Side-chain substitutions in a nanobody against a Butyrivibrio DUF5666 protein

The target, a DUF5666 domain-containing protein from an unclassified Butyrivibrio: MIICGRVEGKIIVADNTVMYNVLQGQEKHHVRSVGRQAAKDAIFLREGQSIEVQGSTEDKMLLAQESKIDIRRIKSGE

The starting binder, a 114-residue nanobody: DVQLQESGGGLVQAGGSLRLSCAASGSTLLNYVAGWWRQAPGKEREFVARIFGDGDTLLADSVKGRFTISIDSAENTLALQMNRLKPEDTAVYYCFAYRRRLYWGQGTQVTVSS

Computed backbone of the complex, before any changes:
Amino acid sequence: MIICGRVEGKIIVADNTVMYNVLQGQEKHHVRSVGRQAAKDAIFLREGQSIEVQGSTEDKMLLAQESKIDIRRIKSGE
Amino acid sequence: DVQLQESGGGLVQAGGSLRLSCAASGSTLLNYVAGWWRQAPGKEREFVARIFGDGDTLLADSVKGRFTISIDSAENTLALQMNRLKPEDTAVYYCFAYRRRLYWGQGTQVTVSS
Repeated sequence: MIICGRVEGKIIVADNTVMYNVLQGQEKHHVRSVGRQAAKDAIFLREGQSIEVQGSTEDKMLLAQESKIDIRRIKSGE
Repeated sequence: DVQLQESGGGLVQAGGSLRLSCAASGSTLLNYVAGWWRQAPGKEREFVARIFGDGDTLLADSVKGRFTISIDSAENTLALQMNRLKPEDTAVYYCFAYRRRLYWGQGTQVTVSS
């Protein structure tokens, strides 16, 4: 399953897990990542971020196996 | 490029406080995603906190409410204020900065005795 949208609401980092919501149109997807993917997500995710998430559905949540985060311009000294 | 040097680690009793600093040179931290990771003996390293140049922060749930991350742009330093320390906070703490490449400091030991 692949979803595309924006990170909406708070991002929770607990143990080796990151949990967040992705708003795709009017659909809210509950997303969870673990392990190495969670490590990356903890560093790069922020609210409002455009994201593409690939994963499988588990317990009414998307278990993220890969995410593509657009960090083309971290709020840099552009 | 940026060079990072941690300081402020040490031995502290449970319930105590420490403030870690990470001095950056070569570039302003405001252009980076900056933060802290830690690694306890026999464990995989874990995320602690990160901050964007605009002040957006994220903390691991295990430290939320006890730790605060900040940047002093005038001194170009990243700080981690650690309060109500617990023995499980014992680890080597590493600062990092990311823009195009990931830069790490050498680490500073924090030991919390019970």

The site on the target combines a largely hydrophobic surface, formed by strand residue Val13, loop residue Ile11 and helical residues Ala39, Ala42, Ile43, Phe44, Ile71 and Ile74, with the positively charged Arg46 and Lys75. The binder meets it with its framework and its three variable loops, CDR1 to CDR3. Numbering is sequential along each chain and follows no antibody scheme. All structures and outcomes here are computational predictions, not assay results.

The starting design is the first running best. In its CDR2, phenylalanine 52 to leucine alters a ring lying against the target's Arg46 and Ile74, while leucine 58 to asparagine alters a contact with the target's Ile11, Val13 and Ala42. Given both, the binder is predicted to bind far worse. No reliable binding arrangement emerges, perhaps because a polar amide suits that hydrophobic patch poorly and leucine covers less surface than a ring.

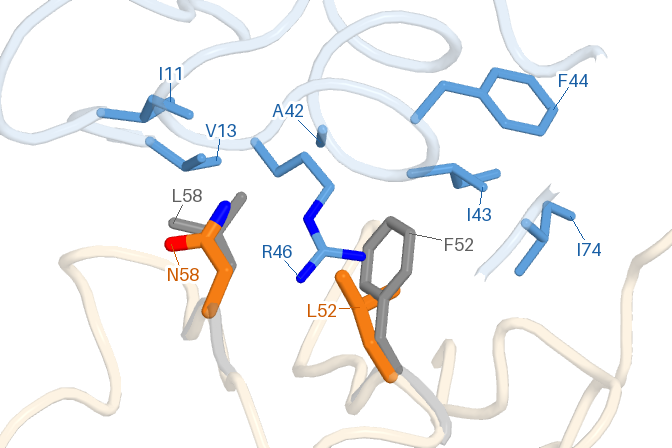
Phenylalanine 52 to leucine and leucine 58 to asparagine near target Val13 and Arg46, with old side chains gray, new ones orange and target residues blue. The close-ups each come from a single predicted structure, whose polar contacts are dashed; the description keeps to bonds found in a majority of the models.

Next come asparagine 31 to aspartate and aspartate 56 to tyrosine. Asn31 hydrogen-bonds to the target's Gly77 backbone, and Asp56 packs and forms a salt bridge with its Arg46. The predicted hold tightens, and this variant becomes the running best. Asp31 has no steady partner, but Tyr56 rests on the target's Arg46 and hydrogen-bonds to its Glu47 backbone. The binder's Glu44 and Arg50 gain hydrogen bonds to the target's Asn16 and Ala42 backbone, respectively, while Val33 leaves the target's Ile74. The new bonds may outweigh the losses.

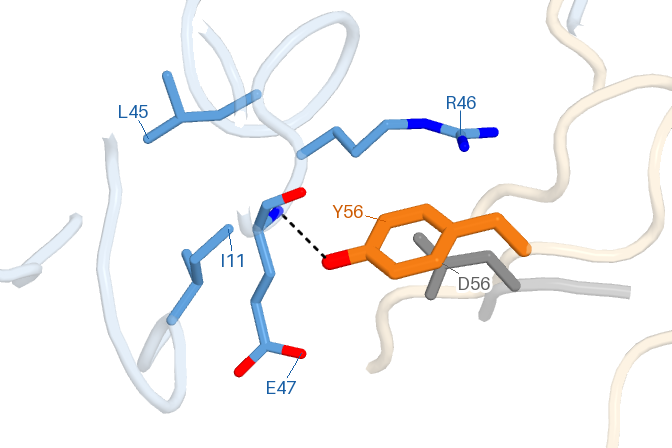
Aspartate 56 to tyrosine beside target Arg46 and Glu47.

Valine 33 to serine and aspartate 54 to glycine replace residues that, respectively, pack on the target's Ile43 and form a salt bridge with its Arg46. The computed verdict is strongly unfavorable. The complex cannot be modelled with confidence, plausibly because a hydrophobic contact and a charge pair go together.

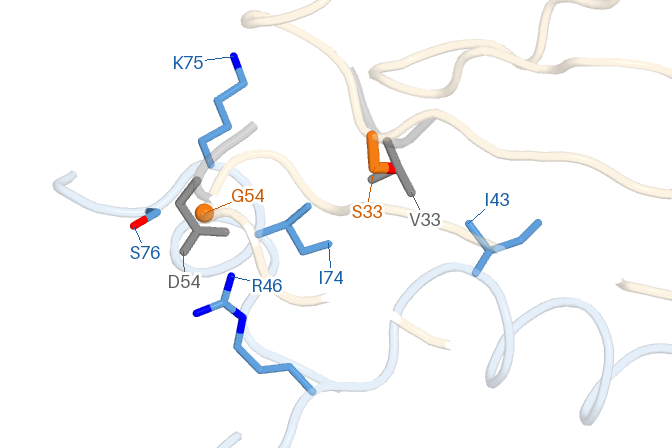
Valine 33 to serine and aspartate 54 to glycine near target Ile43 and Arg46.

Arginine 50 to tyrosine is paired with phenylalanine 52 to leucine. Arg50 hydrogen-bonds to the backbone of the target's Ala42, Ile43 and Leu45 and packs on Ile43; Phe52 now touches the target's Phe44 and Arg46. Modelling suggests much poorer binding, with no dependable placement. Arginine can donate hydrogen bonds to several carbonyls at once, which a single hydroxyl probably cannot match.

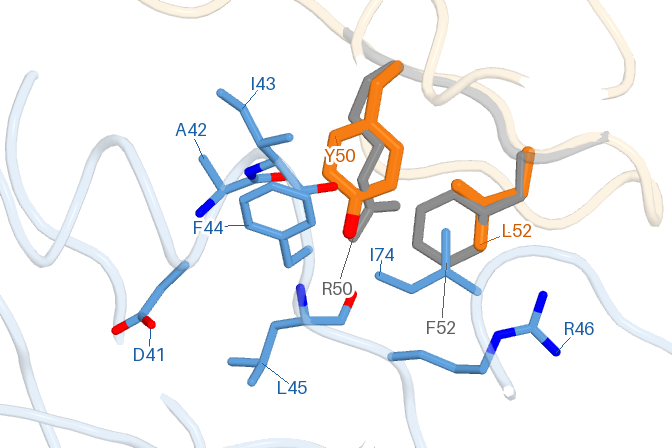
Arginine 50 to tyrosine and phenylalanine 52 to leucine near target Ile43, Phe44 and Arg46.

Arginine 50 to isoleucine changes the same backbone-binding residue, and tyrosine 56 to histidine changes the ring against the target's Arg46 and Glu47. The predicted interaction is greatly weakened, and the binder's position becomes uncertain. Isoleucine's side chain offers no hydrogen bonds, which may be explanation enough.

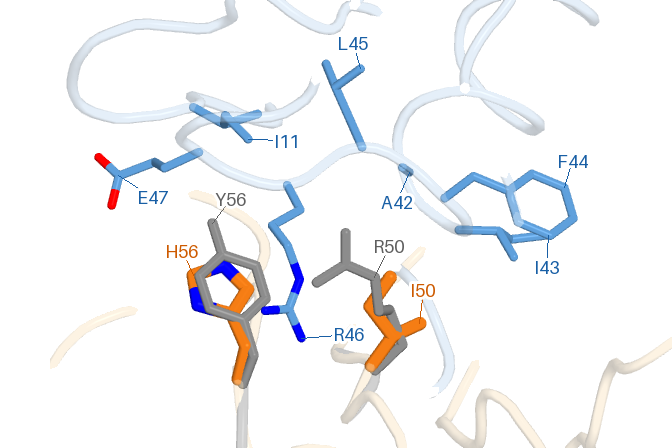
Arginine 50 to isoleucine and tyrosine 56 to histidine near target Ile43, Arg46 and Glu47.

Phenylalanine 52 to isoleucine and aspartate 54 to serine involve two partners of the target's Arg46, one by packing and one by charge. So altered, the binder is expected to bind far worse. No convincing complex forms, possibly because that arginine loses both a flat surface and a counter-charge.

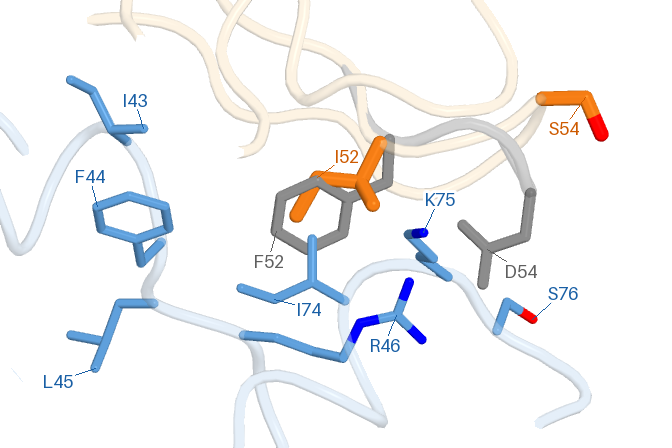
Phenylalanine 52 to isoleucine and aspartate 54 to serine near target Phe44 and Arg46.

Aspartate 31 to tyrosine, at a position without steady contacts, accompanies arginine 50 to leucine, at the link to the target's backbone. The modelled hold loosens sharply, leaving no trustworthy arrangement. Loss of Arg50's hydrogen bonds is the likelier cause, although the added ring could also interfere.

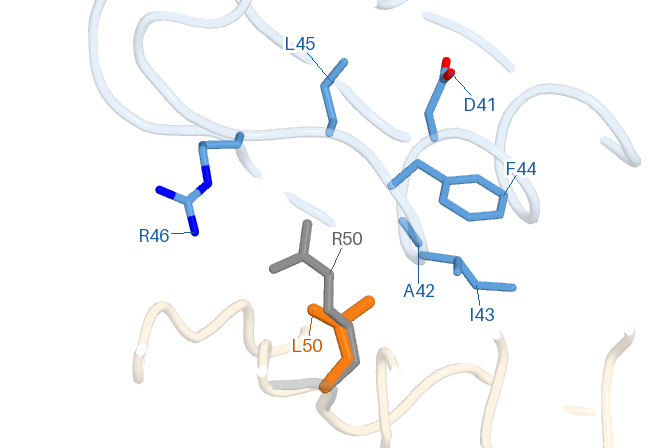
Arginine 50 to leucine beside target Ala42, Ile43 and Leu45.

Aspartate 54 to glutamine and tyrosine 56 to lysine replace the salt bridge and a ring at the target's Arg46. The predicted verdict is heavily unfavorable, and the binder has no settled position. Removing a negative charge and adding a positive one beside an arginine probably turns attraction into repulsion.

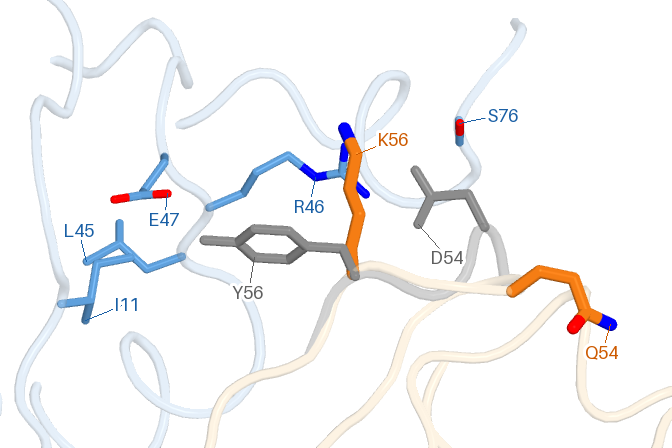
Aspartate 54 to glutamine and tyrosine 56 to lysine near target Arg46.

Phenylalanine 52 to arginine and tyrosine 56 to aspartate exchange both rings that touch the target's Arg46. Calculation suggests far poorer binding, without a reliable complex. Aspartate serves at position 56 in the starting design, so suspicion falls on Arg52, which would bring like charges together.

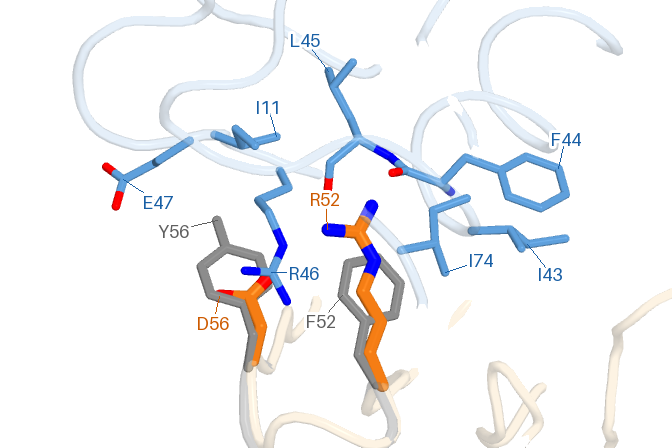
Phenylalanine 52 to arginine and tyrosine 56 to aspartate near target Phe44 and Arg46.

Arginine 50 to isoleucine returns with tyrosine 56 to arginine, shifting an arginine from the target's backbone to a position against its Arg46. The computed interaction is severely weakened, and no clear placement remains. The relocated charge apparently cannot substitute for Arg50 and may repel its new neighbor.

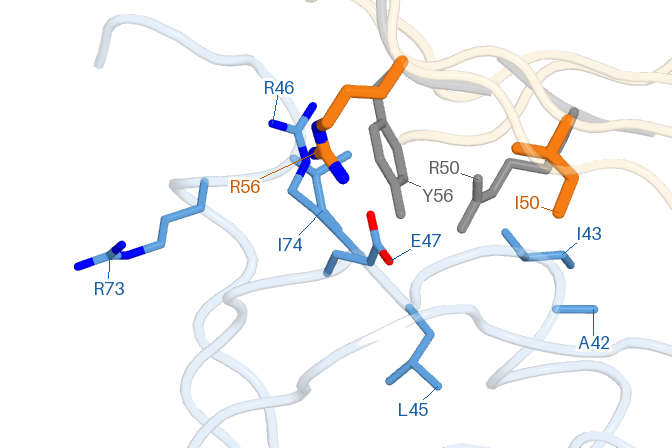
Arginine 50 to isoleucine and tyrosine 56 to arginine near target Ile43 and Arg46.

In CDR3, arginine 99 to isoleucine and arginine 100 to glutamate replace residues with no steady target contact. Given these, the binder is predicted to bind better, and the variant becomes the running best. Neither new residue makes a lasting contact, so contacts do not explain the gain. Reduced positive charge may suit the approach to the target's Lys75.

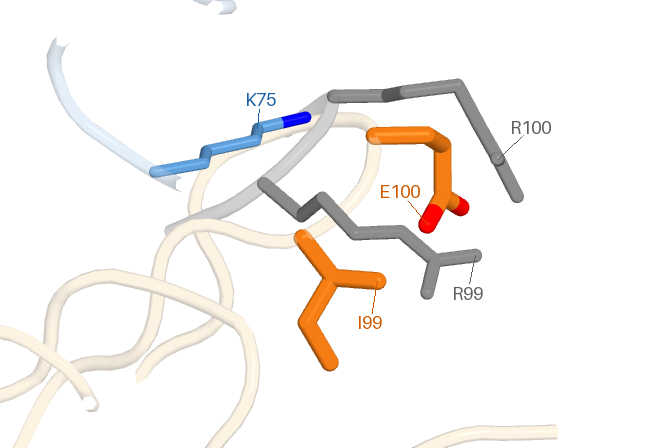
Arginine 99 to isoleucine and arginine 100 to glutamate near target Lys75.

Leucine 58 to glycine removes the side chain covering the target's Ile11, Val13 and Ala42, and tyrosine 98 to leucine replaces a ring on its Phe44. The predicted hold loosens greatly, with no credible arrangement. Hydrophobic packing probably suffers in two places at once.

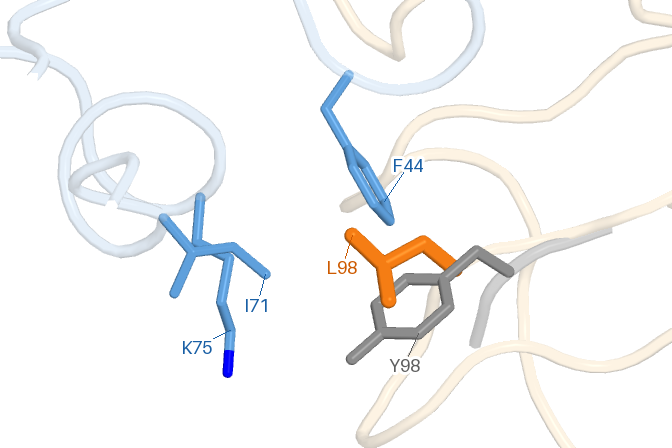
Tyrosine 98 to leucine near target Phe44 and Ile71.

Tyrosine 32 to alanine changes a residue without steady contacts, while tyrosine 56 to aspartate changes the partner of the target's Arg46 and Glu47. The computed verdict is favorable, making this the running best. Ala32 also lacks a partner, Asp56 regains its salt bridge with the target's Arg46, and Arg50 loses its bond to the target's Ala42. The charge pair may help, but tyrosine also appears here in an improved variant, so Ala32 could matter as much.

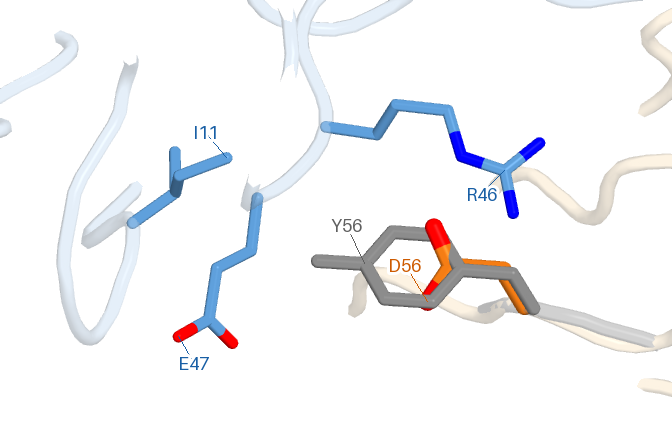
Tyrosine 56 to aspartate beside target Arg46 and Glu47.

Valine 33 to leucine and aspartate 54 to glutamate each add one carbon, to residues contacting the target's Ile43 and Arg46 respectively. Modelling suggests much poorer binding. Leu33 shifts onto the target's Phe44, Phe52 loses that contact, and Glu54 finds no steady partner. Side-chain length seems to matter even when the chemistry is conserved.

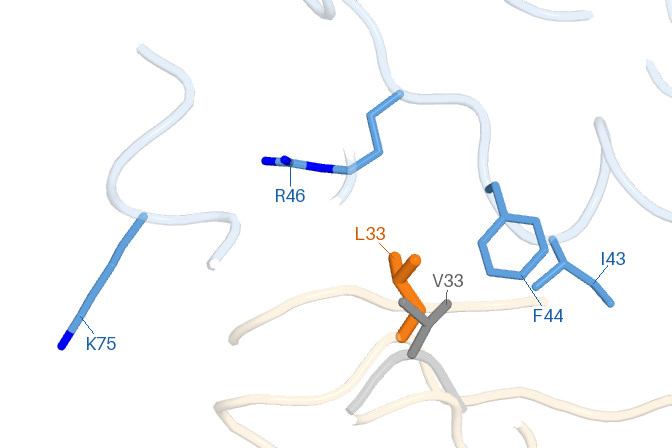
Valine 33 to leucine near target Ile43 and Phe44.

Leucine 30 to isoleucine, with no steady contact, is combined with isoleucine 99 to valine, whose backbone now hydrogen-bonds to the target's Lys75. The predicted interaction is essentially preserved, and the running best stands. Val99 keeps the bond, as suits a backbone contact; Ile30 remains unengaged, and the binder's Leu102 gains packing on the target's Ile43 without evident benefit.

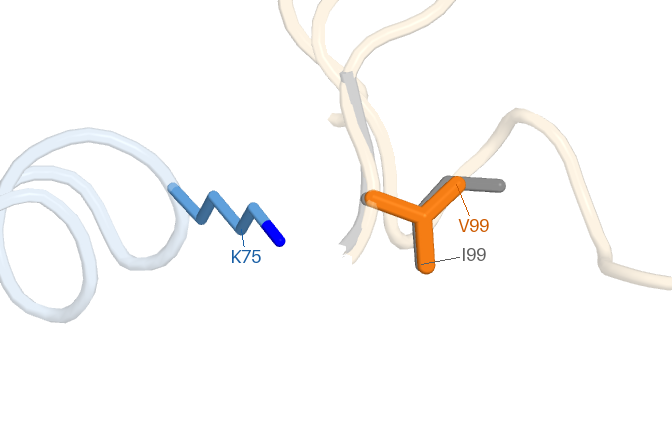
Isoleucine 99 to valine near target Lys75.

Arginine 50 to leucine, at the link to the target's Ile43 and Leu45 backbone, joins tyrosine 98 to phenylalanine, against its Phe44 and Ile71. The binder is then expected to bind far worse and cannot be placed reliably. Since Phe98 retains the ring, the missing arginine is the stronger suspect.

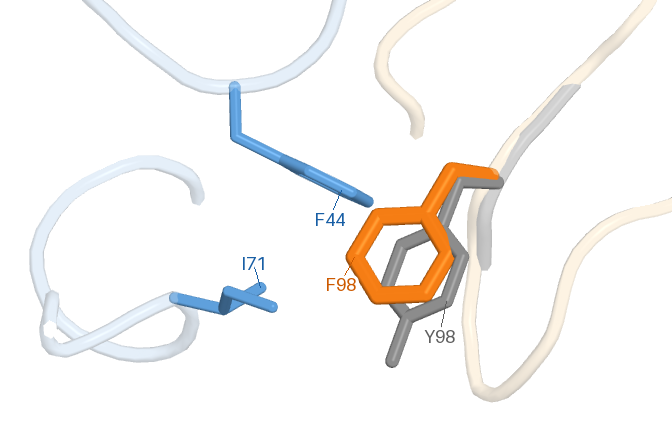
Tyrosine 98 to phenylalanine near target Phe44 and Ile71.

Glycine 53 to threonine adds a side chain where there is no steady contact, and leucine 58 to alanine trims the one on the target's Ile11, Val13 and Ala42. The modelled hold loosens markedly. Thr53 only grazes the target's Lys75, Ala58 loses the patch, and Val33 leaves the target's Ile43. Alanine is probably too short, though threonine may also distort the loop.

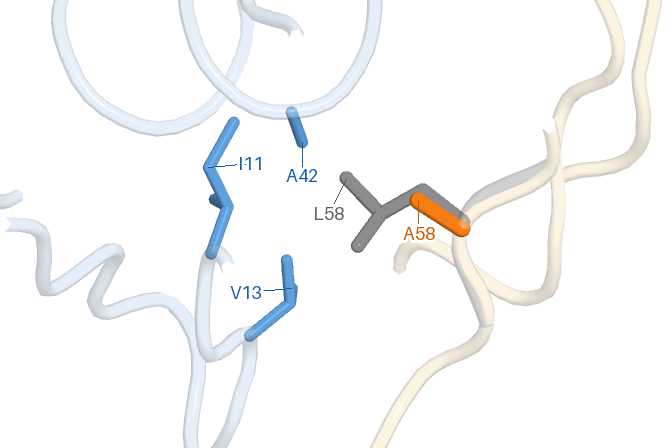
Leucine 58 to alanine near target Ile11, Val13 and Ala42.

Arginine 50 to tryptophan and aspartate 56 to glutamate alter the bonds to the target's Ile43 and Leu45 backbone and a salt bridge to its Arg46. The predicted verdict is strongly unfavorable, with no assured placement. A bulky indole seems unable to reproduce arginine's hydrogen bonding, and glutamate's own effect cannot be separated.

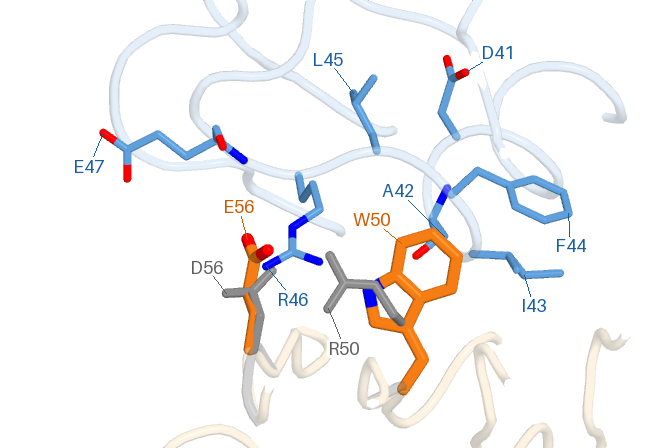
Arginine 50 to tryptophan and aspartate 56 to glutamate near target Ile43, Leu45 and Arg46.

The best design overall carries asparagine 31 to aspartate, tyrosine 32 to alanine, arginine 99 to isoleucine and arginine 100 to glutamate, with Asp56 restored. It is predicted to bind far better than the start, with moderate confidence in its interface.

Its sequence: DVQLQESGGGLVQAGGSLRLSCAASGSTLLDAVAGWWRQAPGKEREFVARIFGDGDTLLADSVKGRFTISIDSAENTLALQMNRLKPEDTAVYYCFAYIERLYWGQGTQVTVSS

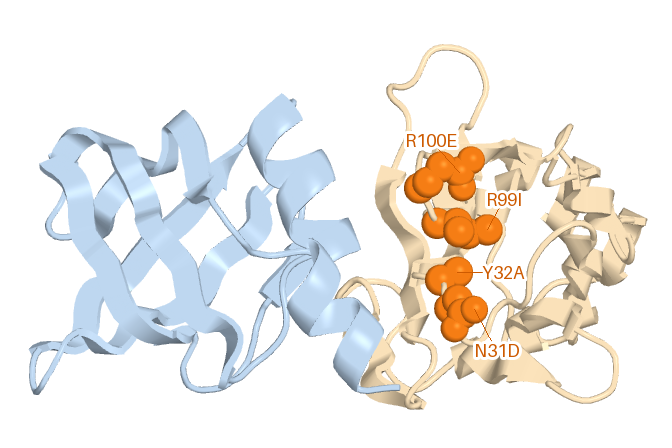
The final complex, target pale blue and binder pale orange, with side chains differing from the start as orange spheres.

Because substitutions come in pairs, individual preferences remain inferences. The predictions favor a binder with arginine at 50 for the target's Ile43 and Leu45 backbone, and with phenylalanine at 52 and a short acid at 54 around the target's Arg46. Position 56 accepts aspartate or tyrosine. Leu58 should cover the target's Ile11, Val13 and Ala42, a compact Val33 its Ile43, and an aromatic residue at 98 its Phe44 and Ile71. The binder's Trp37, Phe47 and Phe96 add packing and Glu44 and Asp61 add hydrogen bonds, though none is varied. The predictions disfavor replacing Arg50, shrinking Leu58 or making it polar, and placing positive charge beside the target's Arg46. The changes they reward lie at the edge of the interface, including less positive charge in CDR3.